# A minibinder for the DNA binding domain protein of a methylguanine methyltransferase

The target is the 6-O-methylguanine DNA methyltransferase, DNA binding domain containing protein, from Comamonadaceae.

Target sequence: MATSSWREKLAAYRHLPQVKPIPEPLRARLGEGRMLVPSPLDVDAAMRRVPAGRWTTVRALAADMAQAQGADVGCVVTTGIFATLVARAADEAEQLAEAQGAGAEQPDGTPYWRTLKADGSLNPKYPGGVERQMQRLEAEGHVIEQQGRLLRVQDPAVPAPVPRPRRRGVSAG

Starting binder sequence: SLLEGLSEEELARAMKTVNYRFEKLFEENGPAGFDFFLDVVFEFVAEKDIELEDVESDENIDAFSAFVNAEVAKARQ

Co-folded model of the target and the binder:
Amino acid sequence: MATSSWREKLAAYRHLPQVKPIPEPLRARLGEGRMLVPSPLDVDAAMRRVPAGRWTTVRALAADMAQAQGADVGCVVTTGIFATLVARAADEAEQLAEAQGAGAEQPDGTPYWRTLKADGSLNPKYPGGVERQMQRLEAEGHVIEQQGRLLRVQDPAVPAPVPRPRRRGVSAG
Amino acid sequence: SLLEGLSEEELARAMKTVNYRFEKLFEENGPAGFDFFLDVVFEFVAEKDIELEDVESDENIDAFSAFVNAEVAKARQ
Repeated sequence: MATSSWREKLAAYRHLPQVKPIPEPLRARLGEGRMLVPSPLDVDAAMRRVPAGRWTTVRALAADMAQAQGADVGCVVTTGIFATLVARAADEAEQLAEAQGAGAEQPDGTPYWRTLKADGSLNPKYPGGVERQMQRLEAEGHVIEQQGRLLRVQDPAVPAPVPRPRRRGVSAG
Repeated sequence: SLLEGLSEEELARAMKTVNYRFEKLFEENGPAGFDFFLDVVFEFVAEKDIELEDVESDENIDAFSAFVNAEVAKARQ
């Protein structure tokens, strides 16, 4: 490991998390308030809390972290970036454990495949692409369906997501 | 890598995404690249009057990529 590994990059953002005023360009849409910019470690912890048989989105994780840390909104952009970083770090750990033999030192890894993109679709940027994510979700009992160009989880026990109100859908992020 | 196995068109699009652009700027500039990129994304969203989820849409991804390039060029002057 002569260079920065994905796992080392998780710790590189020591100035995060930050709870700061909603950026001026977004205040016309979001109003006054505070935005959480999470650390990669915050995102990792949030993704680890999603149990088998459940799923979430980057949007929902951002909102959950913001609420937990006393902010009004979460930053979907950084949450999404860091979700991919967490996935790469988890894959790195899986590959190391595989090379050293099963069960030697590998803990439970981050179940990153349970976190979908902000729009609710499977994430092609995760290790192994959408095919591997789909296989892992299906192994946990999920049904994956194609809606246009997107692959989505269709959880038979959960109603379809409520359509976003037009007023909310017009607001900036 | 998400870039393996992609056609030329798919590769060109992948290189315009938020994740790819962020990783490049962070690798080149560290935490300062992170802060800069986040500000650029917020400025773009406000200027185009779009949702954050729509930055990478077919309608916006070329404009987003061009905006990032222009802001990077200005910052290096």

All structures and outcomes here are computed predictions that no measurement has verified.

## The binder's helices and the loop near target Arg29

Q: Should I expect Phe22Trp and Phe26Leu together to boost binding?

A: No, expect a decline, so the starting design remains the reference. In binder helix 2, Phe22 rests against target Tyr13, Ile81 and Phe82, and Phe26 against target Ala12 and Tyr13. Trp22 finds no lasting partner, Leu26 only grazes Tyr13, and the binder shifts on the target. Enlarging one side chain while shrinking the other probably spoils the fit around Tyr13, though neither change is tested alone.

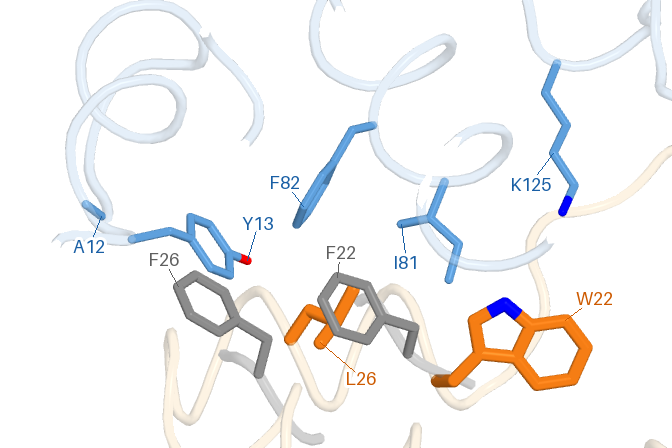
Phe22Trp and Phe26Leu, with old side chains in gray, new ones in orange, and target Ala12, Tyr13, Ile81 and Phe82 in blue. Each close-up shows one of several predicted models, with close polar atoms joined by dashes; the text goes by what most predictions agree on, which may be fewer bonds.

Q: Hypothetically, would Ile50Asp make this binder worse at binding the target or better?

A: Neither better nor worse, by prediction, and the change is not kept. Binder Ile50, in a loop, hydrogen bonds to target Arg29 through its backbone. Asp50 hardly meets that arginine despite their opposite charges, while binder Glu53 gains contact with target Ala118.

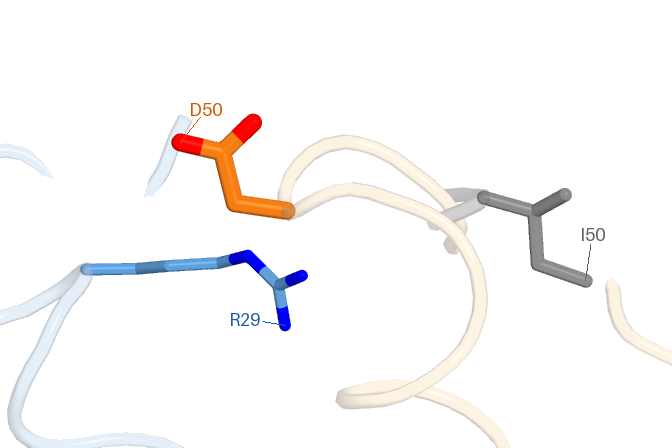
Ile50Asp beside target Arg29, with the old binder laid onto the new pose.

Q: Would you tell me whether the Val45Ala design binds more tightly or more loosely than the reference?

A: Far more tightly, the prediction says, and it becomes the reference. Binder Val45, in helix 3, makes a backbone hydrogen bond to target Arg29, whereas Ala45 has no persistent contact. The gains lie in the following loop: binder Glu51 forms a salt bridge with Arg29, Leu52 meets target Leu26, and Glu53 meets target Ala118. Meanwhile binder Phe34 leaves target Phe82, and binder Leu38 leaves target Val37. Alanine is small and suits a helix, so it may help by letting the neighboring loop settle against the target.

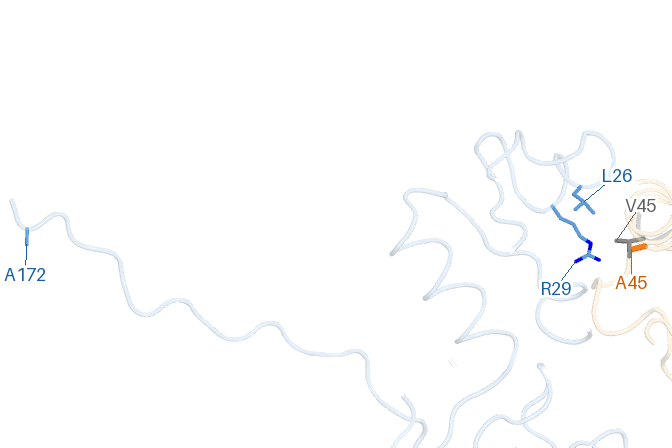
Val45Ala with target Leu26, Arg29 and Ala172.

## Around target Thr78 and Ile81

Q: Does Leu38Ser make this binder stickier to the target?

A: No, it is predicted to be much less sticky, and leucine stays. Binder Leu38, in helix 3, sits against target Thr78, which the short, polar serine scarcely reaches. Binder Phe34 regains target Phe82, but that apparently cannot replace the nonpolar bulk lost here.

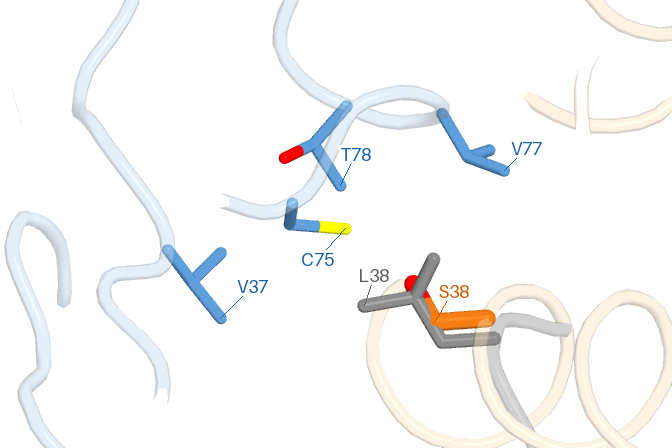
Leu38Ser among target Val37, Cys75, Val77 and Thr78.

Q: Should I expect a boost in binding from Asn19Trp with Ile50Tyr?

A: No, expect a steep decline; both changes are dropped. Binder Asn19, in helix 2, lies against target Lys125 and hydrogen bonds to it. Trp19 instead spreads over target Trp6, Ile81, Thr84 and Leu85. Binder position 50 only brushes target Arg29, before and after. Losing the polar link to Lys125 may outweigh the added nonpolar contact, although the tyrosine could share the blame.

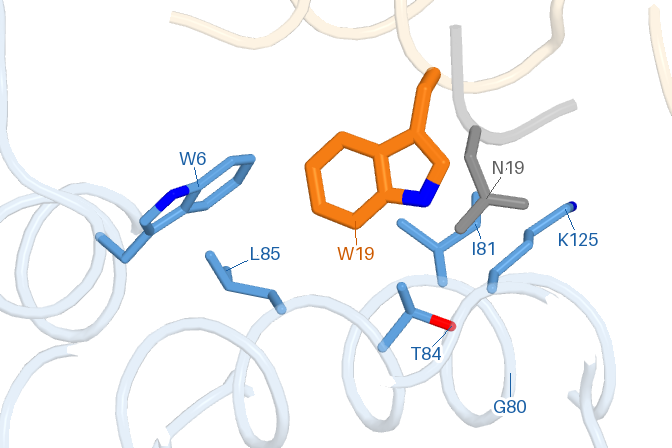
Asn19Trp with target Trp6, Ile81, Thr84, Leu85 and Lys125.

Q: Would Leu38Tyr make the binder better or worse at binding?

A: Much worse, as modelled, so the reference stands. Where binder Leu38 contacts target Thr78, Tyr38 also reaches target Lys20, Pro23, Val37 and Cys75. Yet target Arg29 loses its backbone hydrogen bond with binder Asp49 and its salt bridge with binder Glu51. With serine also faring badly, this site seems to want a nonpolar side chain of moderate size, and a large ring may disturb how the rest of the binder sits.

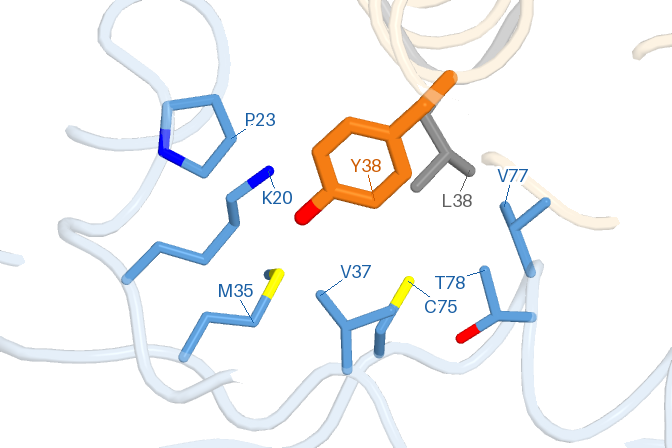
Leu38Tyr among target Lys20, Pro23, Val37, Cys75 and Thr78.

## Binder helices 1 and 2 and the acidic loop

Q: Could you tell me whether the Ala12Glu design binds more tightly or more loosely than the reference?

A: Neither; it is expected to bind about as well, and is not carried forward. Binder position 12, in helix 1, has no stable contact with the target as either alanine or glutamate, which probably explains why the added charge matters so little.

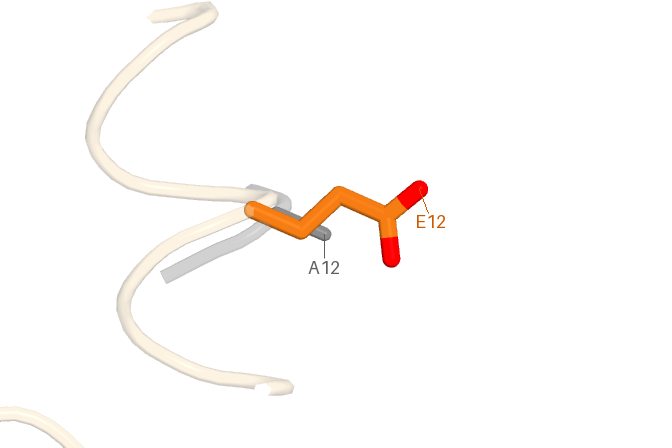
Ala12Glu on the binder, with no target residue near enough to draw.

Q: Do Phe22Gln and Glu56Asp make this binder stickier?

A: Yes, stickier by prediction, and both join Val45Ala in the new reference. Binder Gln22 keeps the phenylalanine's contacts with target Tyr13 and Ile81 and adds a hydrogen bond to Tyr13. It gives up target Phe82, which binder Phe34 picks up. In the loop, binder Asp56 preserves the salt bridge to target Lys125 with a shorter side chain.

Elsewhere, binder Val18 replaces Leu52 against target Val77, binder Phe26 reaches target His15, and binder Asp49 loses its backbone bond to target Arg29. An amide plausibly suits tyrosine, which offers a hydroxyl as well as a ring, but the credit cannot be divided between the two changes.

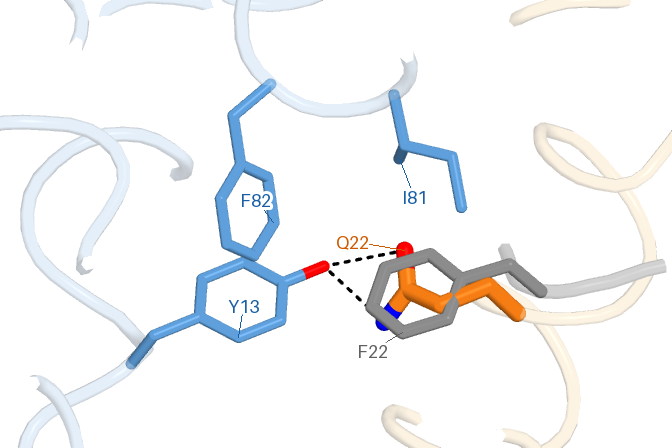
Phe22Gln with target Tyr13, Ile81 and Phe82.

Q: Should I expect Glu51Ala to boost binding?

A: No, expect about the same binding, and the reference is unchanged. In this reference, binder Glu51 only skims target Arg29 and Arg59, and Ala51 skims Arg29. Binder Phe37 gains contact with target Ile81. The earlier salt bridge is already absent, so there seems little to lose by removing the charge.

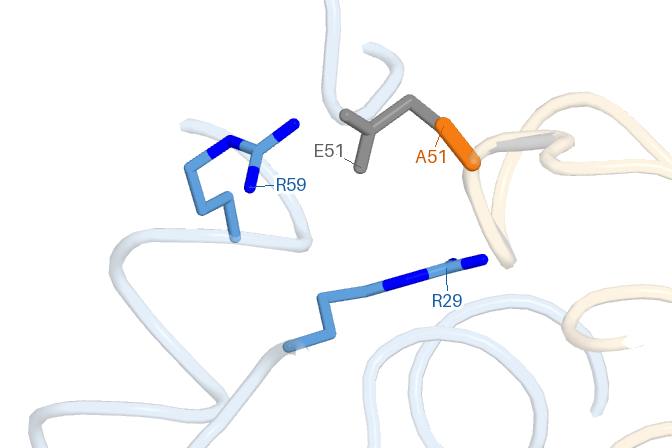
Glu51Ala near target Arg29 and Arg59.

Q: Hypothetically, would Ser1Glu with Asp56Thr make binding worse or better?

A: Worse, the computation suggests, and neither is kept. Binder Asp56 pairs with target Lys125, whereas uncharged Thr56 loses that salt bridge and merely grazes target Val77. At the binder's tip, Glu1 gives up the faint contact of Ser1 with target Trp6 and Arg88, and binder Leu2 comes away from both. New contacts elsewhere, including binder Phe42 with target Met35, do not appear to compensate. The lost charge pair, the detached tip or both could be responsible.

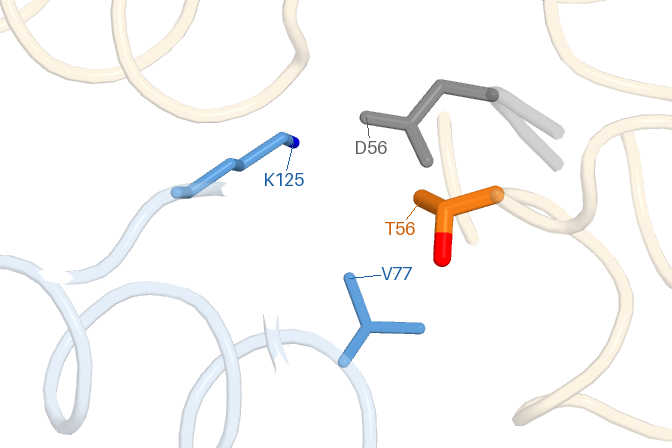
Asp56Thr with target Val77 and Lys125.

Q: Would you be so kind as to say whether the Glu51Trp design binds more tightly or more loosely than the reference?

A: Neither; its computed binding is about the same, so glutamate stays. Binder Glu51 is only lightly engaged, while Trp51 lies against target Arg29, Val170 and Gly173. The last two are at the end of the target chain, which may be too mobile to reward the extra contact.

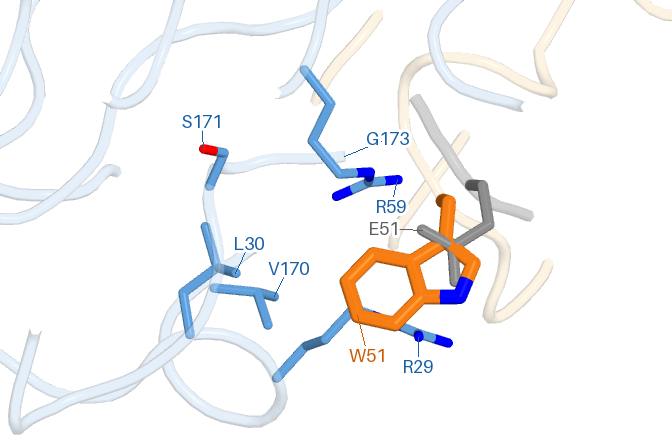
Glu51Trp with target Arg29, Arg59, Val170 and Gly173.

Q: Does Asn19Glu make the binder stickier to the target?

A: No, it is predicted to be about equally sticky, and asparagine is retained. Binder Glu19 trades the hydrogen bond to target Lys125 for a salt bridge and also contacts target Ile81 and Thr84. Binder Val18 loses target Val77, and binder Glu27 loses its salt bridge to target Lys9. Unlike tryptophan, glutamate remains a polar partner for Lys125, which may be why it is tolerated.

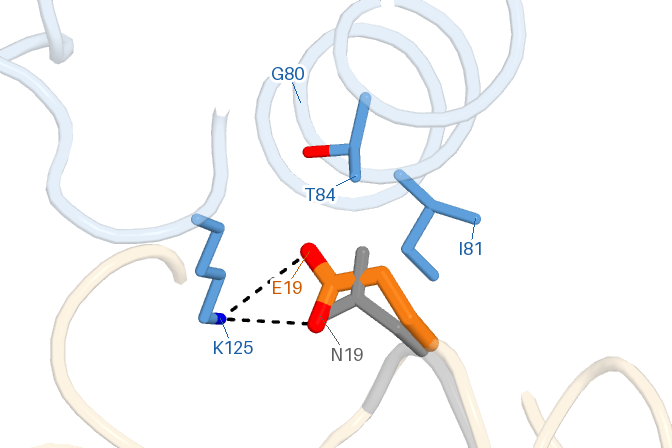
Asn19Glu with target Ile81, Thr84 and Lys125.

Q: Should I expect Thr17Ser plus Glu51Ala to strengthen binding?

A: No, expect no real difference, and neither is adopted. Binder position 17 makes only glancing contact with target Lys125 as threonine or serine. Binder Ala51 again stays at the fringe of target Arg29 and loses the glutamate's slight contact with target Arg59. Both loop positions look peripheral.

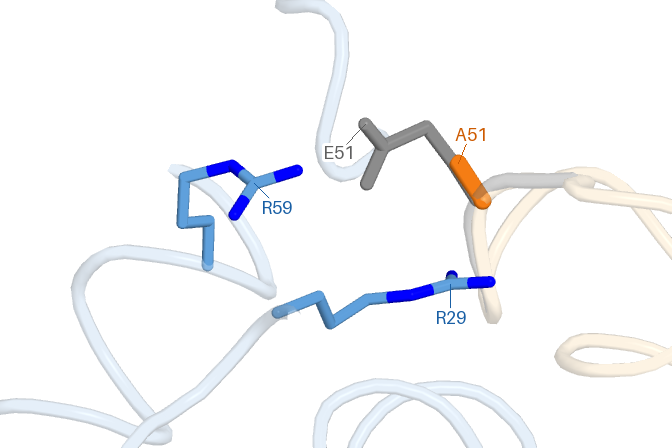
Glu51Ala in this paired design, with target Arg29 and Arg59.

## The target surface from Lys9 to Leu26

Q: Would Gln22Leu and Glu23Trp make this binder worse at binding or better?

A: Far worse, according to the prediction, so the reference holds. Binder Leu22 keeps target Ile81 but loses the glutamine's contact and hydrogen bond with target Tyr13. Binder Trp23 leans on target Lys9, Ala12 and Tyr13, at the cost of the glutamate's salt bridge to Lys9. Binder Asn19 also loses its hydrogen bond to target Lys125, although binder Glu53 gains one to the backbone of target Ala118. Exchanging helix 2's polar links for nonpolar bulk probably hurts, but each change's share is unknown.

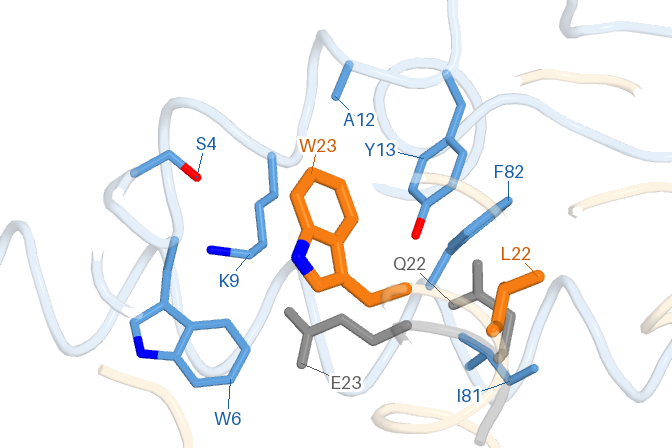
Gln22Leu and Glu23Trp with target Lys9, Ala12, Tyr13 and Ile81.

Q: Could you say whether the design with Phe42Ala and Glu59Asp binds more tightly or more loosely than the reference?

A: Neither; it is modelled as binding about as well, and is not taken further. In helix 3, binder Ala42 still meets target Pro23 and Leu26 but lacks the ring's contact with target Cys75. Binder position 59 has no regular partner either way. A salt bridge forms between binder Asp35 and target Lys20 as the one between binder Glu27 and target Lys9 goes, so gains and losses may cancel.

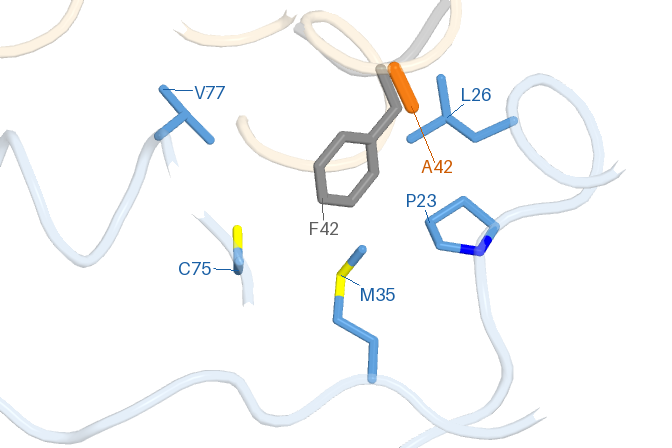
Phe42Ala with target Pro23, Leu26 and Cys75.

Q: Do Pro31Arg and Glu59Asp make this binder stickier?

A: No, expect it to be about equally sticky; neither change is kept. Binder position 31, in helix 3, rests against target His15 as proline or arginine, and binder position 59 remains unengaged. Binder Phe37 gains target Ile81 without evident benefit. The His15 contact seems to accept quite different side chains.

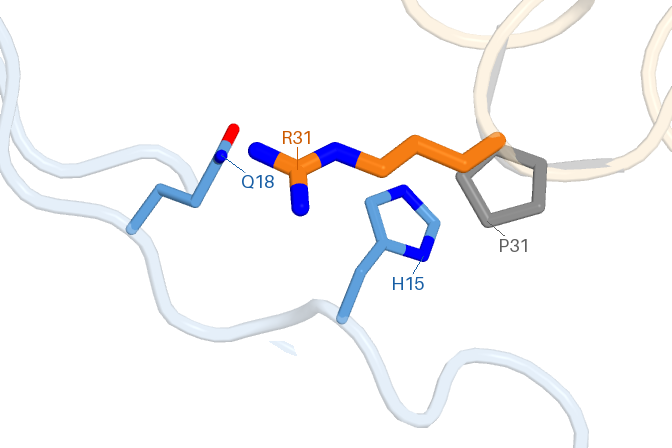
Pro31Arg beside target His15 and Gln18.

## The interface as a whole

The best design of the series carries Phe22Gln, Val45Ala and Glu56Asp. It is predicted to bind far better than the starting design, and its interface is modelled with confidence.

Final binder sequence: SLLEGLSEEELARAMKTVNYRQEKLFEENGPAGFDFFLDVVFEFAAEKDIELEDVDSDENIDAFSAFVNAEVAKARQ

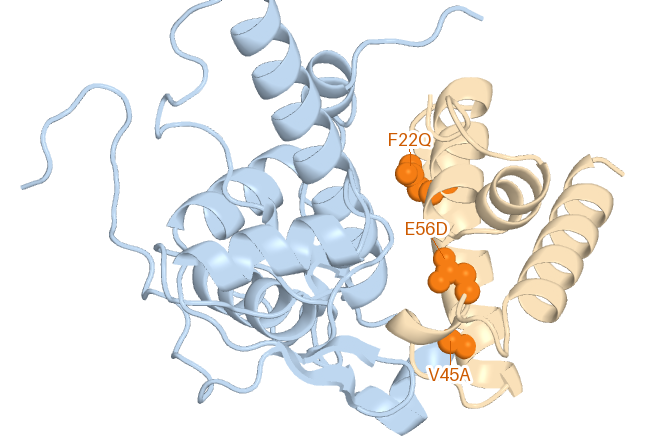
The final complex, with the target pale blue, the binder pale orange, and the side chains of Gln22, Ala45 and Asp56 as orange spheres.

The predictions favor a nonpolar center. Binder Phe34 lies among target Tyr13, His15, Leu16, Val37, Thr78 and Phe82, supported by binder Val18, Phe26 and Leu38, though positions 18 and 34 are never varied. The clearest preferences, each seen in single changes, are for a medium nonpolar leucine at binder position 38 and a small alanine at 45.

Around that center, they favor polar partners: binder Gln22 for target Tyr13, binder Glu23 for target Lys9, and, for target Lys125, an acid at binder position 56 with asparagine or glutamate at 19. These preferences rest mostly on paired changes and are less certain. Binder positions 12, 17, 31, 42, 51 and 59 tolerate the replacements tried.

The predictions argue against a small polar residue or a bulky ring at position 38, and against giving up the polar links to Tyr13, Lys9 and Lys125. Every design with a tryptophan added to helix 2, always alongside another change, is predicted to bind worse, even where the ring touches more of the target.